Target, a GPP34 family phosphoprotein from Cytophagales: MKLSLAEGLMLIALDDEEGRLLAAAEHSIDHGLLAIVILELSLIKRVSFDNGKIIIKDTTGTGNKVLDSVLKALGGGGDTVSATIKKLAGGFEHIQDDVIELLVQRGILKVESTKLLWIPVSERMDNANYAFEQEIRDTLKAVVQKGKKPTPAIVILMSMIHNCGILEEVFSDRDELIDAVKSAKDIASTDNIDENTKLVLNDLKTHFSAN

Starting design, a 94-residue minibinder: KKIDEIKGETFKNPYGPLSNVSATRQKDPLILDGVEKEFFNFKGTYIKDGEEKEFEANVILQPEPLFIRVRLKDSHNIKVRKSIRQKVRELVEE

Backbone model:
Amino acid sequence: MKLSLAEGLMLIALDDEEGRLLAAAEHSIDHGLLAIVILELSLIKRVSFDNGKIIIKDTTGTGNKVLDSVLKALGGGGDTVSATIKKLAGGFEHIQDDVIELLVQRGILKVESTKLLWIPVSERMDNANYAFEQEIRDTLKAVVQKGKKPTPAIVILMSMIHNCGILEEVFSDRDELIDAVKSAKDIASTDNIDENTKLVLNDLKTHFSAN
Amino acid sequence: KKIDEIKGETFKNPYGPLSNVSATRQKDPLILDGVEKEFFNFKGTYIKDGEEKEFEANVILQPEPLFIRVRLKDSHNIKVRKSIRQKVRELVEE
Repeated sequence: MKLSLAEGLMLIALDDEEGRLLAAAEHSIDHGLLAIVILELSLIKRVSFDNGKIIIKDTTGTGNKVLDSVLKALGGGGDTVSATIKKLAGGFEHIQDDVIELLVQRGILKVESTKLLWIPVSERMDNANYAFEQEIRDTLKAVVQKGKKPTPAIVILMSMIHNCGILEEVFSDRDELIDAVKSAKDIASTDNIDENTKLVLNDLKTHFSAN
Repeated sequence: KKIDEIKGETFKNPYGPLSNVSATRQKDPLILDGVEKEFFNFKGTYIKDGEEKEFEANVILQPEPLFIRVRLKDSHNIKVRKSIRQKVRELVEE
């Protein structure tokens, strides 16, 4: 079972002690989820980018309701990712709940109360239920600490974790966090991702700084 | 702030007792992306299934706005994380 990038980002952004969104992520997470969905649609060839603008390539459903709803909402494309996020945000005010629902359907999270979005499946968490989040964390740490070459998906995830202000959820040691901030700022310059996607990632850094 | 004065204490809070808790500062504070952050390492023990277990945790304190992050190095125990976070919050708010 493979998590979408939006599911990965959402797991990092949730405060598993409180069963709700981390305060550090509140400002950015809705735009972060929209951006990471559009970027994942590019990885799976539903869209491409040309001079920062979204090009629709294939409207075939992906089987993921969140990806499919955003893909449909893109219409004919033609705008930058930043402009598109701004236009779509009002129609996707439930995007956090939709991503959490996917995680609940996978058995990774459960809803405990009428207002809480998630809690651990049990007080005594087994490794299987925690393993998805930990595998994401270990992969990101290997890139920063061990020089492991990131996949395009990991480039995107690392960039969005930084843009949402939640890098310290992954890199909690002082020296690790220093290295991770440096790595996240430079990751859009890596040879592991194509030039059109690099342009989009750099434009998104500006988007999240301004908003 | 007296966080790095914690040496061999017992944390008796509603999230669960921790024993022999010690905290040390991880070098000088930093300003990252315009925000000041302080870094601590916590060590101690807790009881799981009748067995005493050791823990080690990284704690990041952002004083303004107040934010406390606790990550255990080798454990997924949410109650230990909550105990540490609550104690740090209490010390900061004194």

The site is largely acidic. The binder's strands and loops lie across target E168, E169, S172, R174, L177 and I178, while its helix meets a target loop carrying D16, E17 and E18. All structures and effects on binding described here are computed, not measured at the bench. Residues belong to the binder unless marked as the target's.

## Trial 1: D28Q

D28, in a loop, makes a backbone hydrogen bond to target R174. D28Q leaves the binder's predicted hold about as it was, and the starting design remains the incumbent, or best so far. Glutamine keeps the bond, which needs no particular side chain.

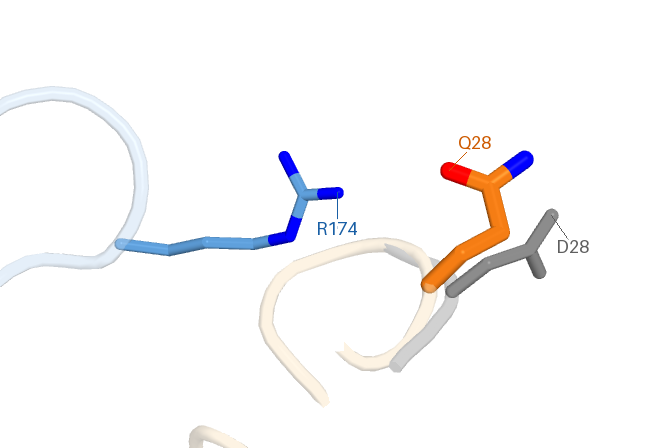
D28Q beside target R174, with the old side chain gray, the new one orange and the target's residues blue. In every panel, a dashed line is a polar contact in that particular model; a bond that most other predictions lack is treated as absent in the text.

## Trial 2: N41K

N41, on strand 3, has no lasting target contact. Put simply, N41K is predicted to make the binder stick more tightly, and it is carried forward. Lysine reaches target D173 to form a salt bridge, the likely source of the gain.

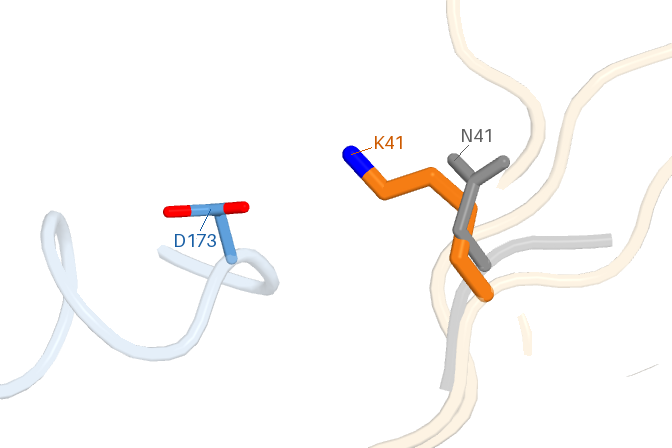
N41K beside target D173.

## Trial 3: N77E

Loop residue N77 makes no consistent contact with the target. Predicted result for N77E: a neutral change, which is not kept. Glutamate finds no partner either, which probably explains the indifference.

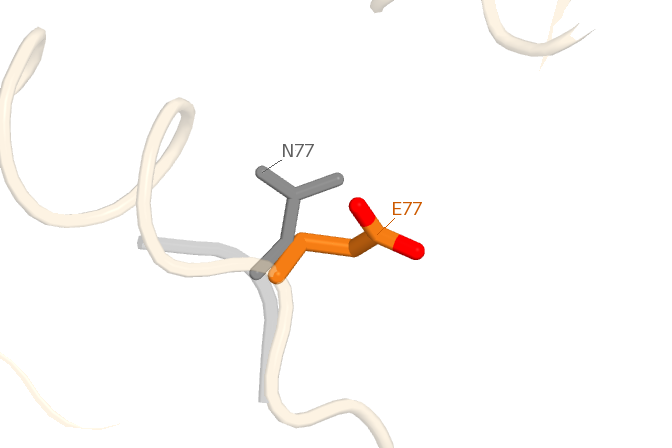
N77E, with no target residue near enough to draw.

## Trial 4: K82R

K82, on the helix, rests against target E17 and hydrogen-bonds to its backbone. K82R leaves the modelled hold much the same, so the incumbent stays. Arginine repeats both contacts, suggesting that either long, positive side chain serves.

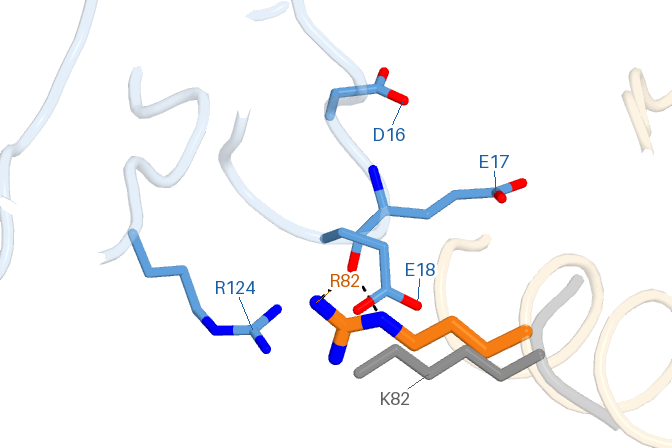
K82R with target D16, E17, E18 and R124.

## Trial 5: F67R

In the incumbent, F67 on strand 5 lies against target L22. F67R is expected to make the binder stick more tightly, and it is kept. Arginine settles against target A23 and A24, while R69 gains a salt bridge to target D15. A positive charge plausibly suits these acidic surroundings, although R67 forms no salt bridge in this model.

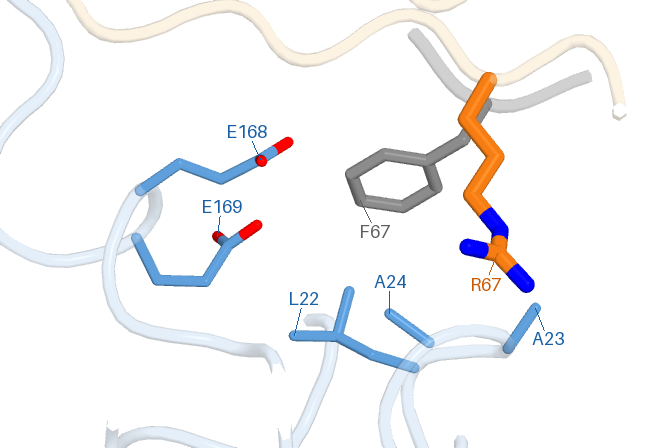
F67R with target L22, A23, A24, E168 and E169.

## Trial 6: R71D

R71, on strand 5, forms a salt bridge with target E169 and touches target S172, but sits near the positive target R137. The computed verdict on R71D is an improvement, and it joins the incumbent. Aspartate hydrogen-bonds to target S172, the binder shifts, and R67 now pairs with target E168 and E169. Those bridges and relief of repulsion may both help, though R69 now lies near target R137 instead.

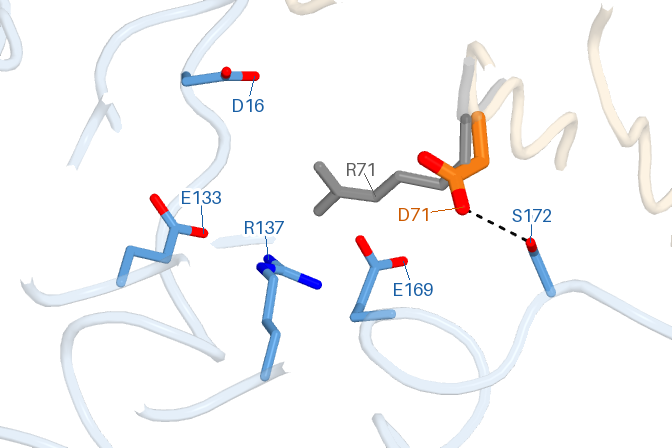
R71D with target R137, E169 and S172.

## Trial 7: R67F

R67 now bridges target E168 and E169 and touches target A24. Restoring phenylalanine with R67F leaves the predicted hold far looser than the incumbent's, so arginine stays. The ring still touches target A24 and E168 but cannot form salt bridges, which suggests that packing alone is not enough here.

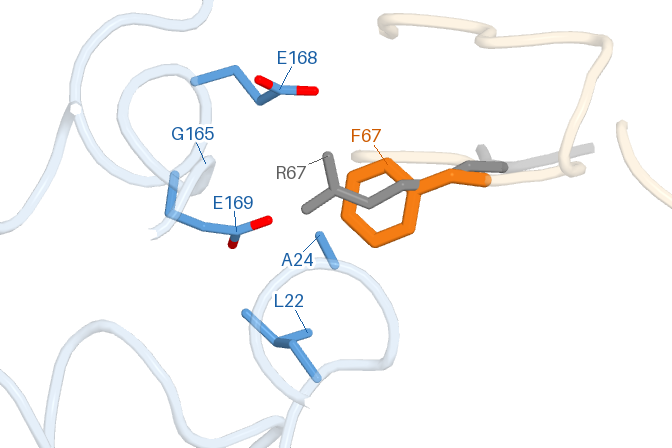
R67F with target A24, G165, E168 and E169.

## Trial 8: S75K

S75, in a loop, only grazes target N127. S75K is predicted to make the binder stick less tightly and is dropped. Lysine hydrogen-bonds to target Q134, but H76 loses its own bond to that residue and Q26 loses a backbone bond to target R174. The new contact seems to cost more than it adds.

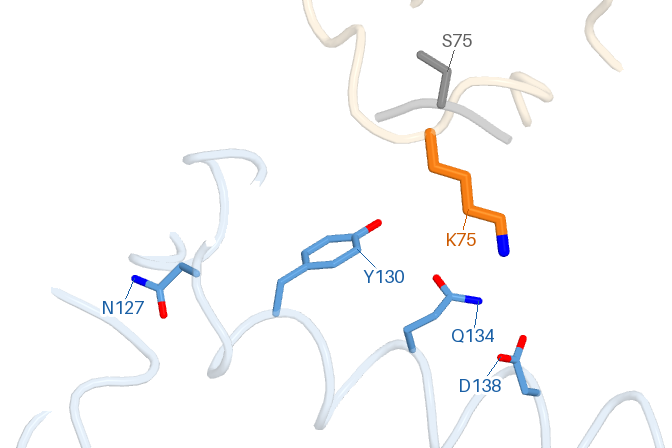
S75K with target N127, Y130, Q134 and D138.

## Trial 9: K48F

K48, on strand 3, makes only glancing contact with target D126. Modelled result for K48F: an improvement, which is carried forward. Phenylalanine has no persistent target partner, so the contacts do not explain the gain.

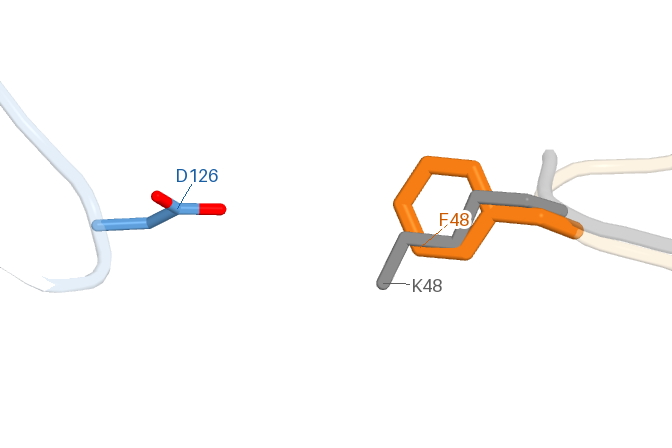
K48F near target D126.

## Trial 10: D33F

Loop residue D33 hydrogen-bonds to target H162 and forms a salt bridge with target K185. D33F leaves the computed hold much looser, and the incumbent stands. The ring lies against target H162 and G165 but supplies neither polar interaction. Their loss is the likely cause, despite contacts gained elsewhere.

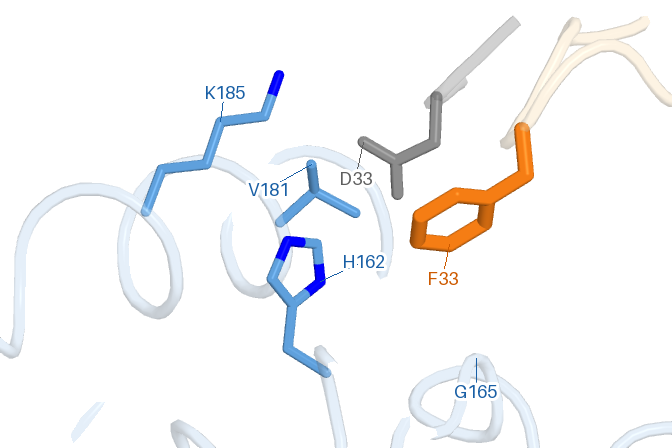
D33F with target H162, G165, V181 and K185.

## Trial 11: R85K

R85, on the helix, forms a salt bridge with target E17. With R85K the binder is expected to stick about as before, and the mutation is not adopted. Lysine keeps the bridge, so either positive group appears adequate.

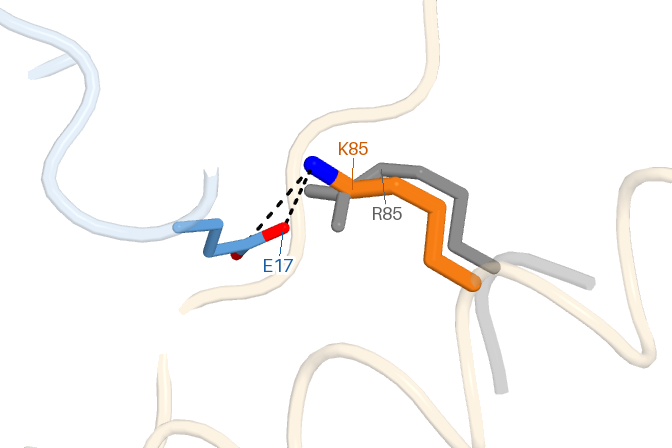
R85K beside target E17.

## Trial 12: K27F

K27, in a loop, pairs with target D175 and lies along target R174 despite their like charges. The prediction for K27F is a large setback, so lysine stays. Phenylalanine still touches target R174, but the salt bridge goes, and D28 and L30 both lose contact with that arginine. The bridge may anchor this whole stretch of the binder.

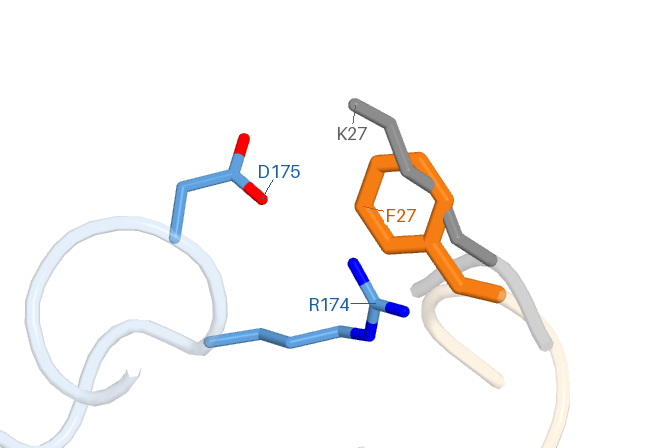
K27F with target R174 and D175.

## Trial 13: D28F

D28 still makes its backbone hydrogen bond to target R174. D28F loosens the predicted hold relative to the incumbent and is set aside. The backbone bond survives, but R67 loses its bridge to target E169. Since glutamine is tolerated in the starting design, the bulky ring is a likelier cause than the missing charge.

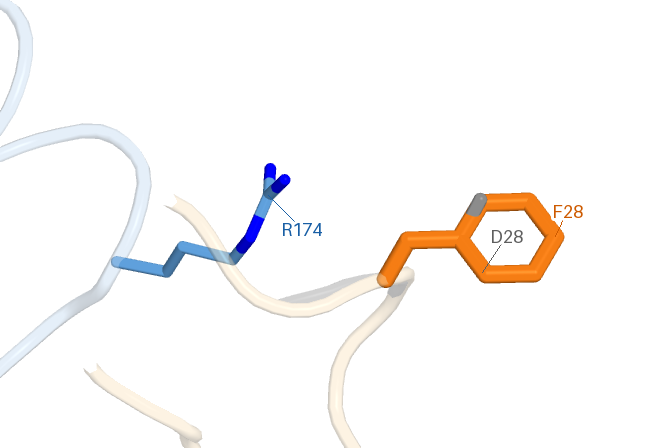
D28F beside target R174.

## Trial 14: F39Y

F39, on strand 3, nestles against target R174 and L177. Put simply, F39Y is predicted to make the binder stick far less tightly, and it is not kept. Tyrosine retains both contacts, yet D33 loses its grip on target H162 and K185. Accommodating the added hydroxyl may disturb the neighbouring part of the interface.

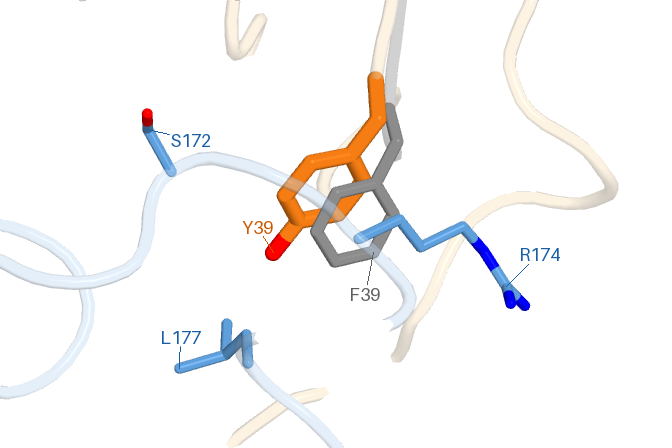
F39Y with target S172, R174 and L177.

## Trial 15: K37Y

K37, also on strand 3, forms a salt bridge with target E168. Computed result for K37Y: a large setback, leaving the incumbent in place. Tyrosine touches target E168 without balancing its charge, and R69 loses a hydrogen bond to that residue's backbone. The missing charge pair probably drives the loss.

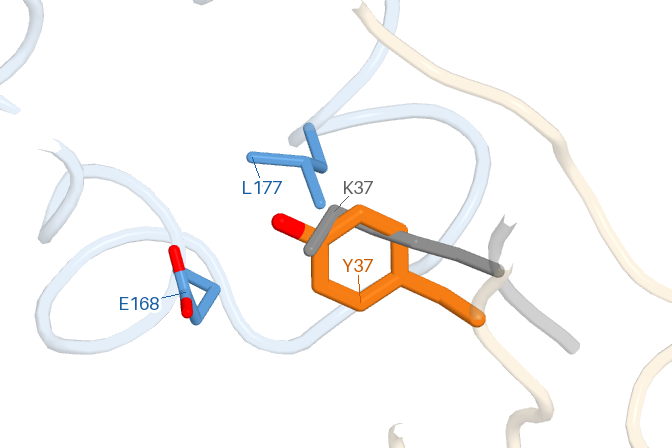
K37Y with target E168 and L177.

## The final design

The overall best carries N41K, K48F, F67R and R71D. It is predicted to bind far better than the starting design, and its interface is modelled with confidence.

Final sequence: KKIDEIKGETFKNPYGPLSNVSATRQKDPLILDGVEKEFFKFKGTYIFDGEEKEFEANVILQPEPLRIRVDLKDSHNIKVRKSIRQKVRELVEE

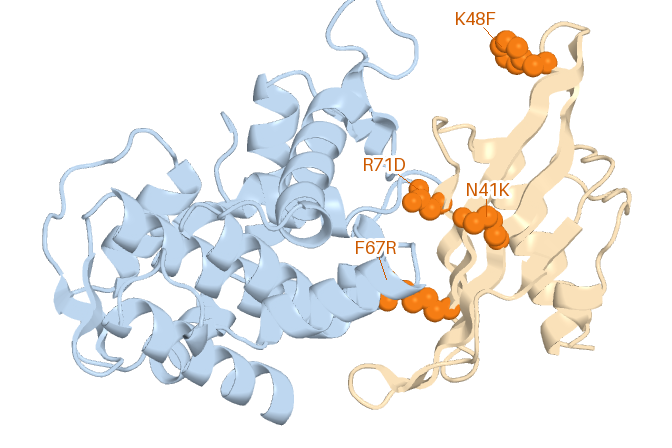
The whole final complex, with the target pale blue, the binder pale orange and the side chains that differ from the start as orange spheres.

## What this target wants from a binder

The predictions favor matched charges around a small nonpolar patch, where L30, L32 and F39 cover target R174, L177 and I178. Position 39 prefers phenylalanine to tyrosine. Positive side chains are favored at 27 for target D175, at 37 for target E168, and at 67 for target E168 and E169. Aspartate is favored at 33, facing target H162 and K185, and at 71, where it bonds to target S172.

On the helix, lysine and arginine serve about equally at 82 and 85 against target E17. K41 and F48 are also favored, although neither holds a steady target contact in the final model.

The predictions argue against trading a salt bridge for an aromatic ring, which is very costly at 27, 33, 37 and 67. They also disfavor phenylalanine at 28, arginine at 71 near target R137, and lysine at 75, where it appears to displace a neighbour's hydrogen bond.